Mutations in an antibody Fv modelled against an IrrE N-terminal-like domain-containing protein

The Fv covers a highly charged surface of this protein, made up of helical segments, adjoining loops and a little strand. All structures and binding effects described here are computed, and would need confirming by experiment.

Target sequence: MKIPNKVKVGAIDYDVEMKPFIEANGSRNYQGACEYTKTEISILEDISEERKQDTFIHELTHAIFYEAGFEDQDEDVINRIGKVLHQVIEDNDFK

Starting Fv: VH: EVQLEQSGAELMKPGASVKISCKATGYPIKMFYTEWIKQRPGHSLEWIGEINALMGLTYYNEKVKGKVTFTADASSNTAYMQLSSLTSEDSAVYYCARGQGGLDYWGQGTTLTVSS VL: DIELTQSPATLSVTPGDSVSLSCRASQSISRHLHWYQQKSHESPRLLIKYATTLDSGIPSRFSGSGSGTDFTLSINSVETEDFGVYFCQQSKHLPFTFGGGTKLDIK

Predicted complex (target, then binder):
Amino acid sequence: MKIPNKVKVGAIDYDVEMKPFIEANGSRNYQGACEYTKTEISILEDISEERKQDTFIHELTHAIFYEAGFEDQDEDVINRIGKVLHQVIEDNDFK
Amino acid sequence: EVQLEQSGAELMKPGASVKISCKATGYPIKMFYTEWIKQRPGHSLEWIGEINALMGLTYYNEKVKGKVTFTADASSNTAYMQLSSLTSEDSAVYYCARGQGGLDYWGQGTTLTVSS
Amino acid sequence: DIELTQSPATLSVTPGDSVSLSCRASQSISRHLHWYQQKSHESPRLLIKYATTLDSGIPSRFSGSGSGTDFTLSINSVETEDFGVYFCQQSKHLPFTFGGGTKLDIK
Repeated sequence: MKIPNKVKVGAIDYDVEMKPFIEANGSRNYQGACEYTKTEISILEDISEERKQDTFIHELTHAIFYEAGFEDQDEDVINRIGKVLHQVIEDNDFK
Repeated sequence: EVQLEQSGAELMKPGASVKISCKATGYPIKMFYTEWIKQRPGHSLEWIGEINALMGLTYYNEKVKGKVTFTADASSNTAYMQLSSLTSEDSAVYYCARGQGGLDYWGQGTTLTVSS
Repeated sequence: DIELTQSPATLSVTPGDSVSLSCRASQSISRHLHWYQQKSHESPRLLIKYATTLDSGIPSRFSGSGSGTDFTLSINSVETEDFGVYFCQQSKHLPFTFGGGTKLDIK
């Protein structure tokens, strides 16, 4: 799977950025982040390509839930759906 | 300070199972990938796989699929590797480590000896 | 899997000599190559990350170079504490892989 530099989620365009560090809740050790107010998905640039793909799908799943109106999200649900979403994207050809 | 402390040496019989622990200090272990590495005497390092408990992700080297299981416990800030169906080929020093690509923090190693 | 080939297998030097250790990847790994030192009965120690960046606390006599498939670890004026085995490791793709190591012996 190729990670795009921009993804449309509902009516919102999210920027997808590779960053040298990700800061969330005062920590710089996160692999990625989804910042809804900035419409931005961030991915740590110095991780393996496979980790980037997993991270992108995880954060994209957050964006999908948020744009669908689910502002309070369960990480277990995100993880479970994200894994199947990744498999669906990898095993199928859309468009 | 970031530190990884592993459980002590194990002497096991063939066919048994063992669980090696890796306790993290200085960071929440569930939010980071923990790497597991095997080293047989006189051999190079072999990557076994990794776990990120926050994202529910595990990756196992194909060479160890079905032999190894990774878990993590956020309340004790400890990662675990369980090896099953032990053989003499499993005798090695096992390390846990952390890093984004280069592994900058390593446990002290756990020596596993499997003998009949 | 990406294979890393290290050369030479063993290198014997006198303290004060300068040396270069080679690591070659079976396909491009960009700059995602890391160097470790392992002394007898110790955990590996990260020396160089991402081909060229010294890890914190590593003496400046160590340096790394290369990109793509060919990488070099250089030690300028080897000290007696530098003996041990040196490994390269790639993090571009899973599974992570290590080279076979170069043993640095002090004469």

Numbering is sequential along each chain and follows no antibody scheme. Fv residues are labelled heavy or light. Each mutant is made from, and compared with, the best design so far, called the baseline.

Heavy Gln100Asn probably gives a worse binder, according to the prediction. In CDR-H3, glutamine rests against target Leu44 and hydrogen-bonds through its backbone to target Arg51. The mutant cannot be placed reliably. Asparagine keeps the amide but is one carbon shorter, so reach may matter here.

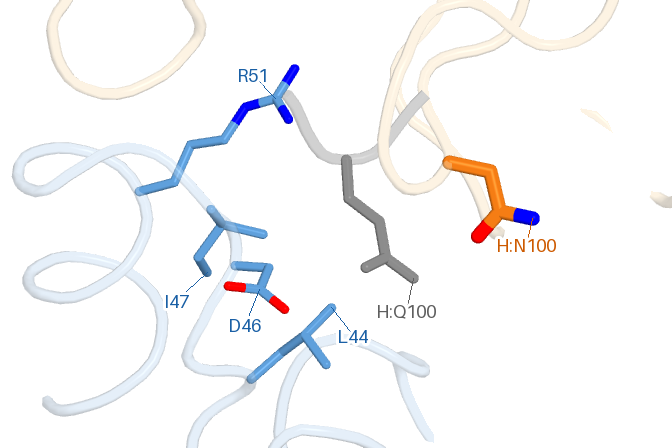
Heavy Gln100Asn with target Leu44, Asp46, Ile47 and Arg51, showing the old side chain in gray, the new in orange and the target in blue. Throughout, dashed lines are the polar contacts of just the one model drawn; only those that persist from model to model count as bonds in the text.

The affinity of heavy Met55Leu is estimated to be lower than the baseline's. This CDR-H2 methionine lies against target Thr55 and His58, whereas the leucine mutant has no dependable binding position. A flexible, unbranched side chain may fit this helical surface more easily than a branched one.

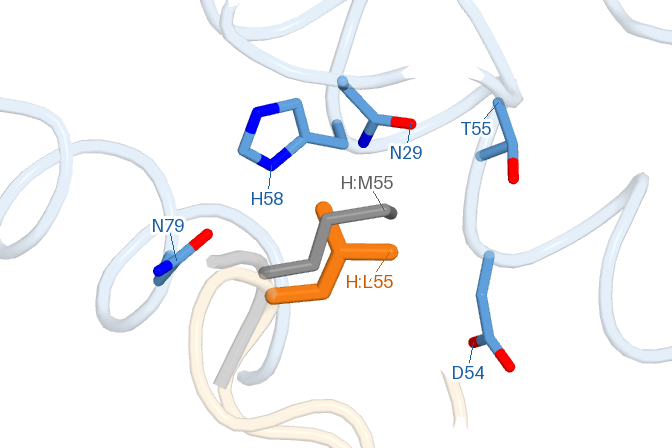
Heavy Met55Leu with target Asn29, Asp54, Thr55, His58 and Asn79.

If heavy Arg98Thr is introduced, the baseline is expected to remain the better binder. The arginine, at the base of CDR-H3, only grazes target Asn29, and the mutant's placement is uncertain. So slight a contact does not explain the loss; the arginine may instead support the loop.

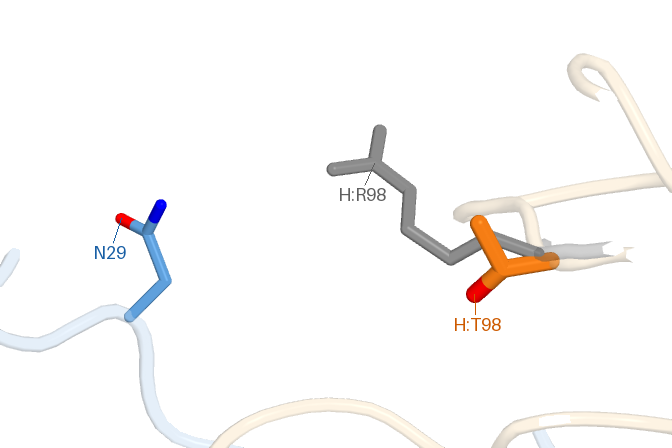
Heavy Arg98Thr with target Asn29.

Predicted binding after light Arg31Thr is tentatively reduced. The CDR-L1 arginine forms a salt bridge with target Asp46, which short, neutral threonine cannot reproduce. No convincing complex emerges for the mutant, but losing that charge pair is a plausible cause.

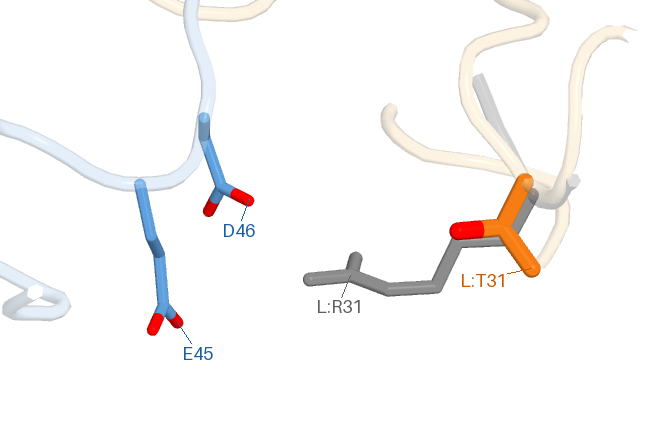
Light Arg31Thr with target Glu45 and Asp46.

Light His32Phe, placed in the baseline, shifts predicted binding favorably. The CDR-L1 histidine only brushes target Glu45 and Asp46, while phenylalanine settles against Asp46. The slightly larger ring seems to fill the space better, although light Leu94 loses contact with target Ser48. This mutant becomes the baseline.

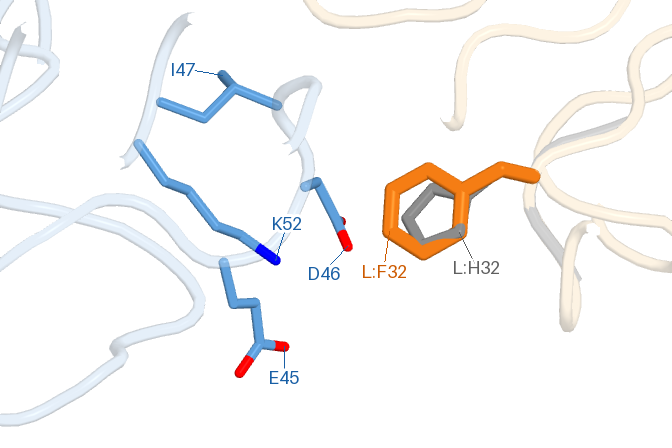
Light His32Phe with target Glu45, Asp46, Ile47 and Lys52.

Heavy Leu54Phe is predicted to be a better binder. The backbone hydrogen bond from this CDR-H2 position to target Asn79 persists, and the ring adds contact with target Glu75, perhaps because it extends farther than leucine. The mutation is carried forward.

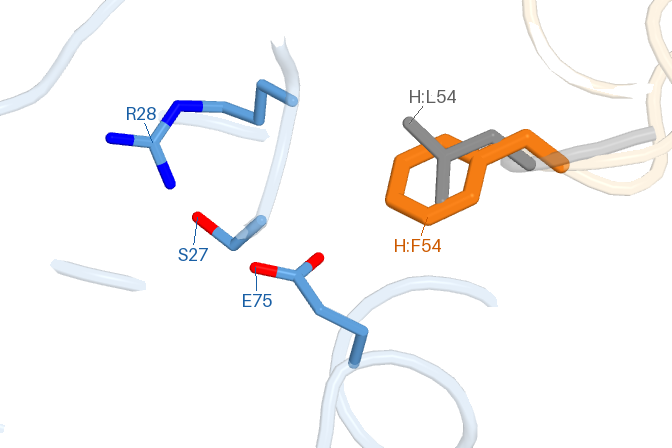
Heavy Leu54Phe with target Ser27, Arg28 and Glu75.

For heavy Gly101Leu, estimated affinity falls far below the baseline's. The CDR-H3 glycine sits just within reach of target Asp46, and the mutant finds no reliable placement. A bulky side chain may crowd this spot or restrict a backbone shape that glycine allows.

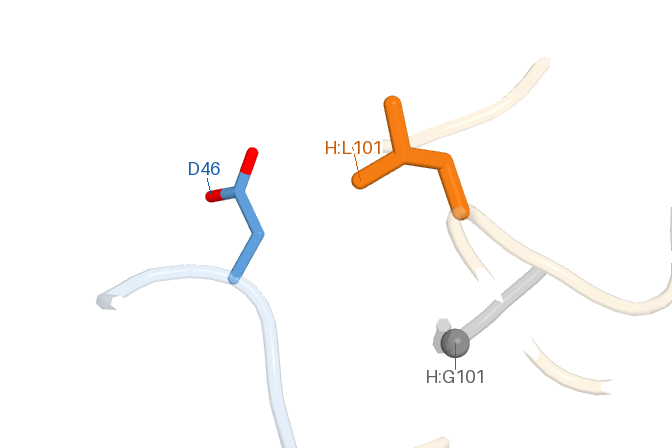
Heavy Gly101Leu, laid onto the earlier design's pose, with target Asp46.

With heavy Gly56Asp, the baseline is expected to be outperformed. Glycine at this CDR-H2 position offers only a backbone hydrogen bond to target Lys83. Aspartate keeps that bond and adds a salt bridge to the same lysine, the likely source of the gain. It joins the baseline.

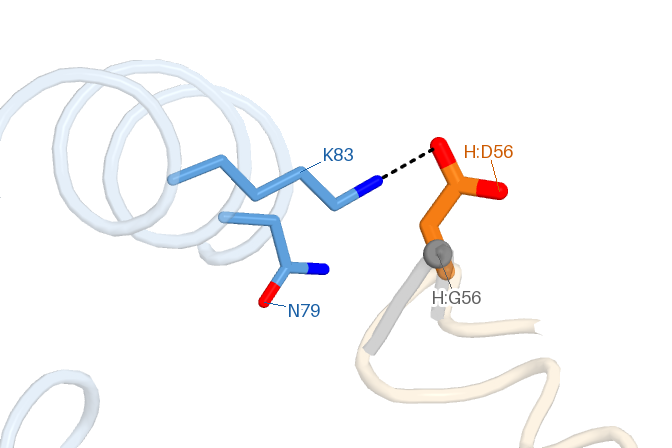
Heavy Gly56Asp with target Asn79 and Lys83.

After heavy Phe54Gln, modelled binding appears essentially unchanged. Glutamine retains the backbone bond to target Asn79 but gives up the ring's contacts with target Asn29 and Glu75. Heavy Met55 picks up Asn29, which may compensate, so a ring is apparently not essential. The baseline keeps phenylalanine.

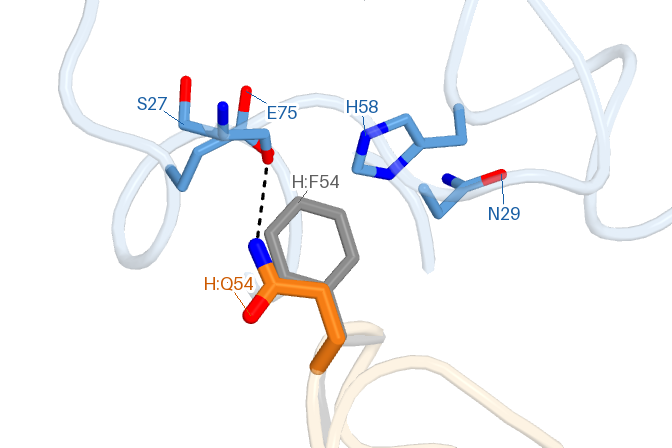
Heavy Phe54Gln with target Ser27, Asn29, His58 and Glu75.

Light Tyr50Phe shifts predicted binding unfavorably. Either ring at this CDR-L2 position leans on target Asp46, but only tyrosine hydrogen-bonds to its backbone, suggesting that the hydroxyl matters. Other contacts also rearrange, and heavy Gln100 loses its bond to target Arg51, so the cost may not be purely local.

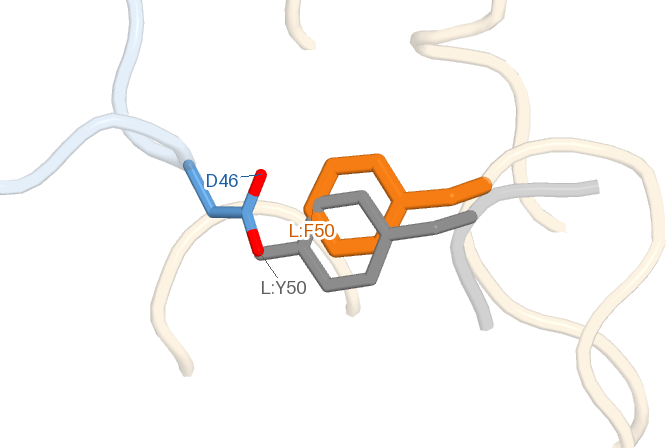
Light Tyr50Phe with target Asp46.

Heavy Leu57Tyr is predicted to be a much worse binder. Leucine in CDR-H2 sits against target Asp54, and with tyrosine the complex cannot be modelled with confidence. The long, rigid ring may be too large for the space beside this helix.

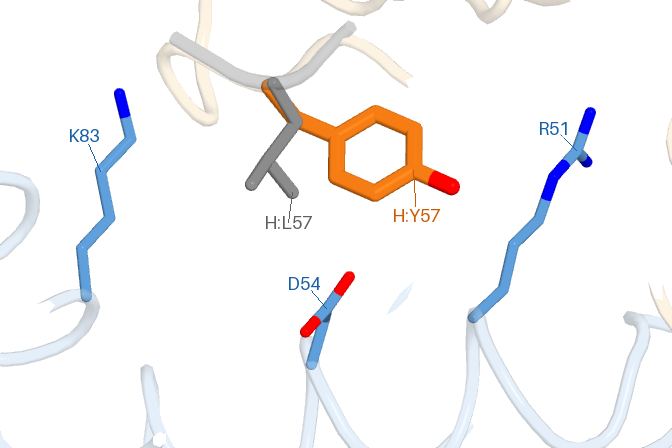
Heavy Leu57Tyr with target Arg51, Asp54 and Lys83.

The heavy Gly101Arg mutant has a lower estimated affinity than the baseline. Where glycine hardly meets the target, arginine contacts target Asp46, forms a salt bridge with it and hydrogen-bonds to the backbone of target Pro20. However, neighboring heavy Gln100 loses its hold on target Leu44 and Arg51. As with leucine, a large side chain here seems to disturb CDR-H3, and the new bonds do not make up for it.

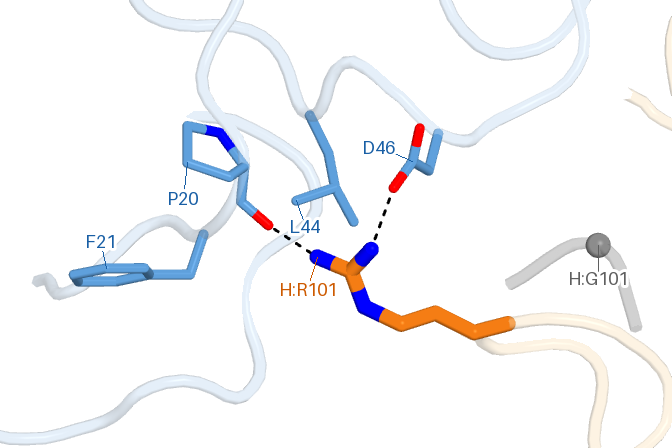
Heavy Gly101Arg, with the old binder laid onto the new pose, beside target Pro20, Phe21, Leu44 and Asp46.

Should heavy Tyr59Leu be made, the baseline is expected to stay ahead. The CDR-H2 tyrosine hydrogen-bonds to target Asp54, while leucine, with no side-chain donor, makes no lasting target contact. Heavy Phe32 and Phe54 also trade partners between target Asn29 and Tyr30, but the missing bond is the simpler explanation.

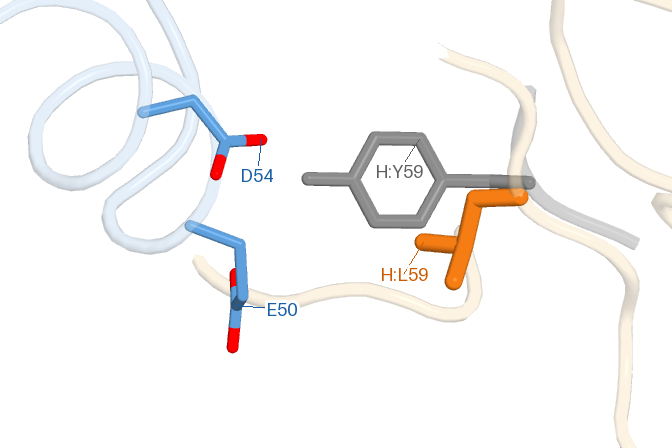
Heavy Tyr59Leu with target Glu50 and Asp54.

Computed binding after light Arg31Lys is, tentatively, unchanged. Lysine preserves the salt bridge to target Asp46. Set beside the threonine result, this suggests that a long, positive side chain is what counts. Arginine stays in the baseline.

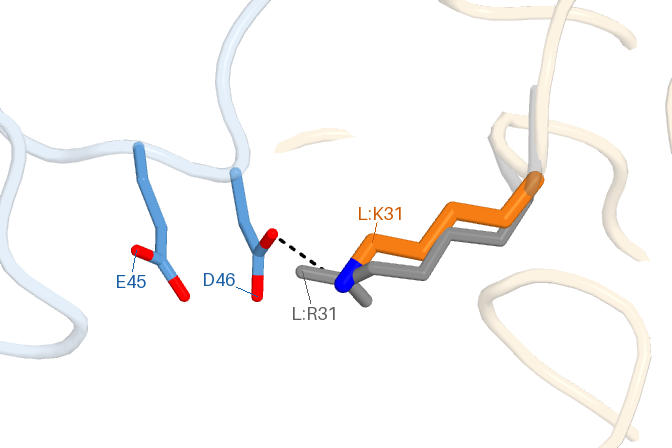
Light Arg31Lys with target Glu45 and Asp46.

Heavy Tyr59Trp leaves predicted binding about where it was. Tryptophan maintains the hydrogen bond to target Asp54, presumably through its ring nitrogen, and adds contact with target Glu50, while heavy Phe54 loses target Asn29. Both residues that bond to Asp54 thus fare better than leucine. Tyrosine is retained.

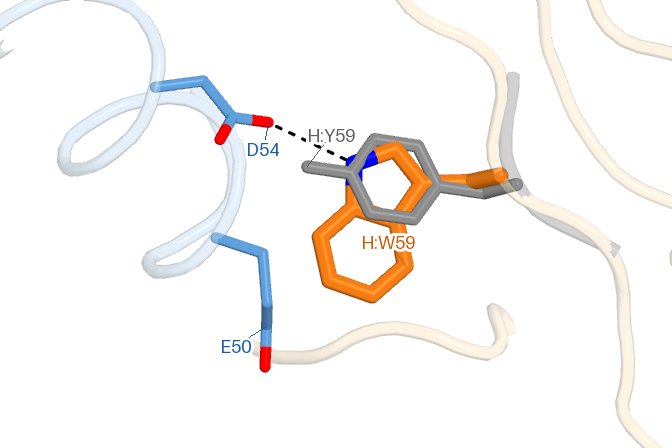
Heavy Tyr59Trp with target Glu50 and Asp54.

Heavy Glu35Asp is, by prediction, probably a better binder. Both acids at this CDR-H1 position form a salt bridge with target Arg51, so the contacts do not account for the difference. The shorter side chain may hold the charge in a better position. This mutant is the new baseline.

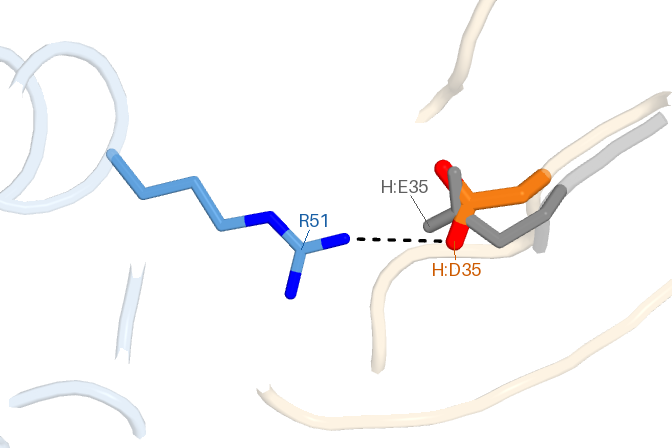
Heavy Glu35Asp with target Arg51.

The affinity of heavy Glu50Trp is estimated to be far lower than the baseline's. This CDR-H2 glutamate also pairs with target Arg51, and the mutant yields no trustworthy complex. Tryptophan removes the charge and adds considerable bulk, and either change could be responsible.

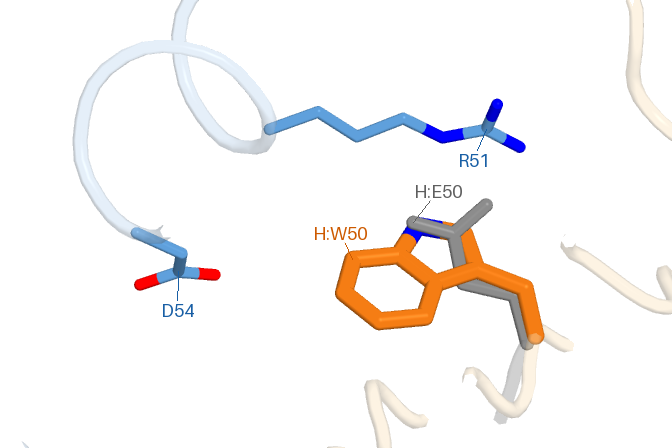
Heavy Glu50Trp, laid onto the earlier design's pose, with target Arg51 and Asp54.

If heavy Asp56Leu is introduced, the baseline is expected to bind better. Leucine keeps both the contact with target Asn79 and the backbone bond to target Lys83, but loses the salt bridge, and heavy Met55 gains contact with target Asp54. Aspartate's advantage over both glycine and leucine points to its negative charge.

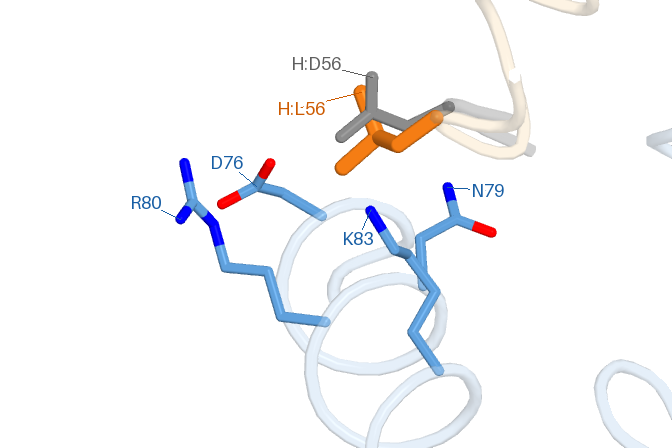
Heavy Asp56Leu with target Asp76, Asn79, Arg80 and Lys83.

The best design overall carries light His32Phe together with heavy Glu35Asp, Leu54Phe and Gly56Asp. It is predicted to bind far better than the starting Fv, and its interface is modelled with confidence.

Final Fv: VH: EVQLEQSGAELMKPGASVKISCKATGYPIKMFYTDWIKQRPGHSLEWIGEINAFMDLTYYNEKVKGKVTFTADASSNTAYMQLSSLTSEDSAVYYCARGQGGLDYWGQGTTLTVSS VL: DIELTQSPATLSVTPGDSVSLSCRASQSISRFLHWYQQKSHESPRLLIKYATTLDSGIPSRFSGSGSGTDFTLSINSVETEDFGVYFCQQSKHLPFTFGGGTKLDIK

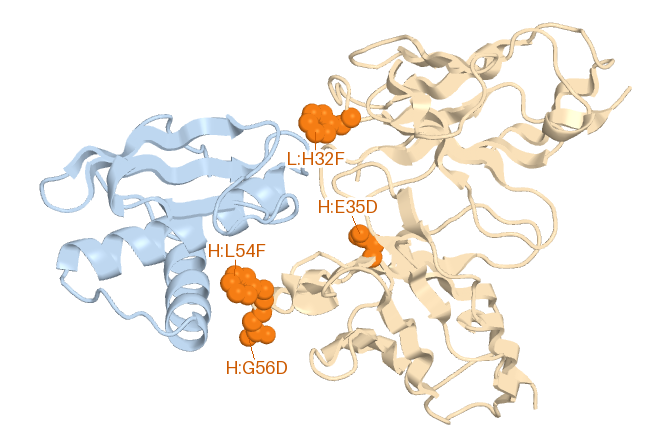
The final complex, with the target in pale blue, the Fv in pale orange and the side chains that differ from the start as orange spheres.

Against this target, the predictions favor acids facing its basic residues: heavy Asp35 and Glu50 at target Arg51, and heavy Asp56 at target Lys83. Around target Asp46, they favor phenylalanine at light 32 and tyrosine, with its hydroxyl, at light 50. They also favor arginine or lysine at light 31 and a donor-bearing ring, tyrosine or tryptophan, at heavy 59, although neither position is among the final model's steady contacts. Light Lys92, His93 and Leu94 hold target Glu49 and Glu50 in that model, but remain untested.

Elsewhere, the predictions prefer phenylalanine at heavy 54, with glutamine comparable, and support keeping heavy Met55, Leu57, Arg98, Gln100 and Gly101. They argue against large side chains at heavy 101, tyrosine at heavy 57, tryptophan at heavy 50 and removal of the salt bridges tested. Even the conservative changes heavy Met55Leu and Gln100Asn are disfavored, and new contacts seem to help little when they cost a neighboring residue its own.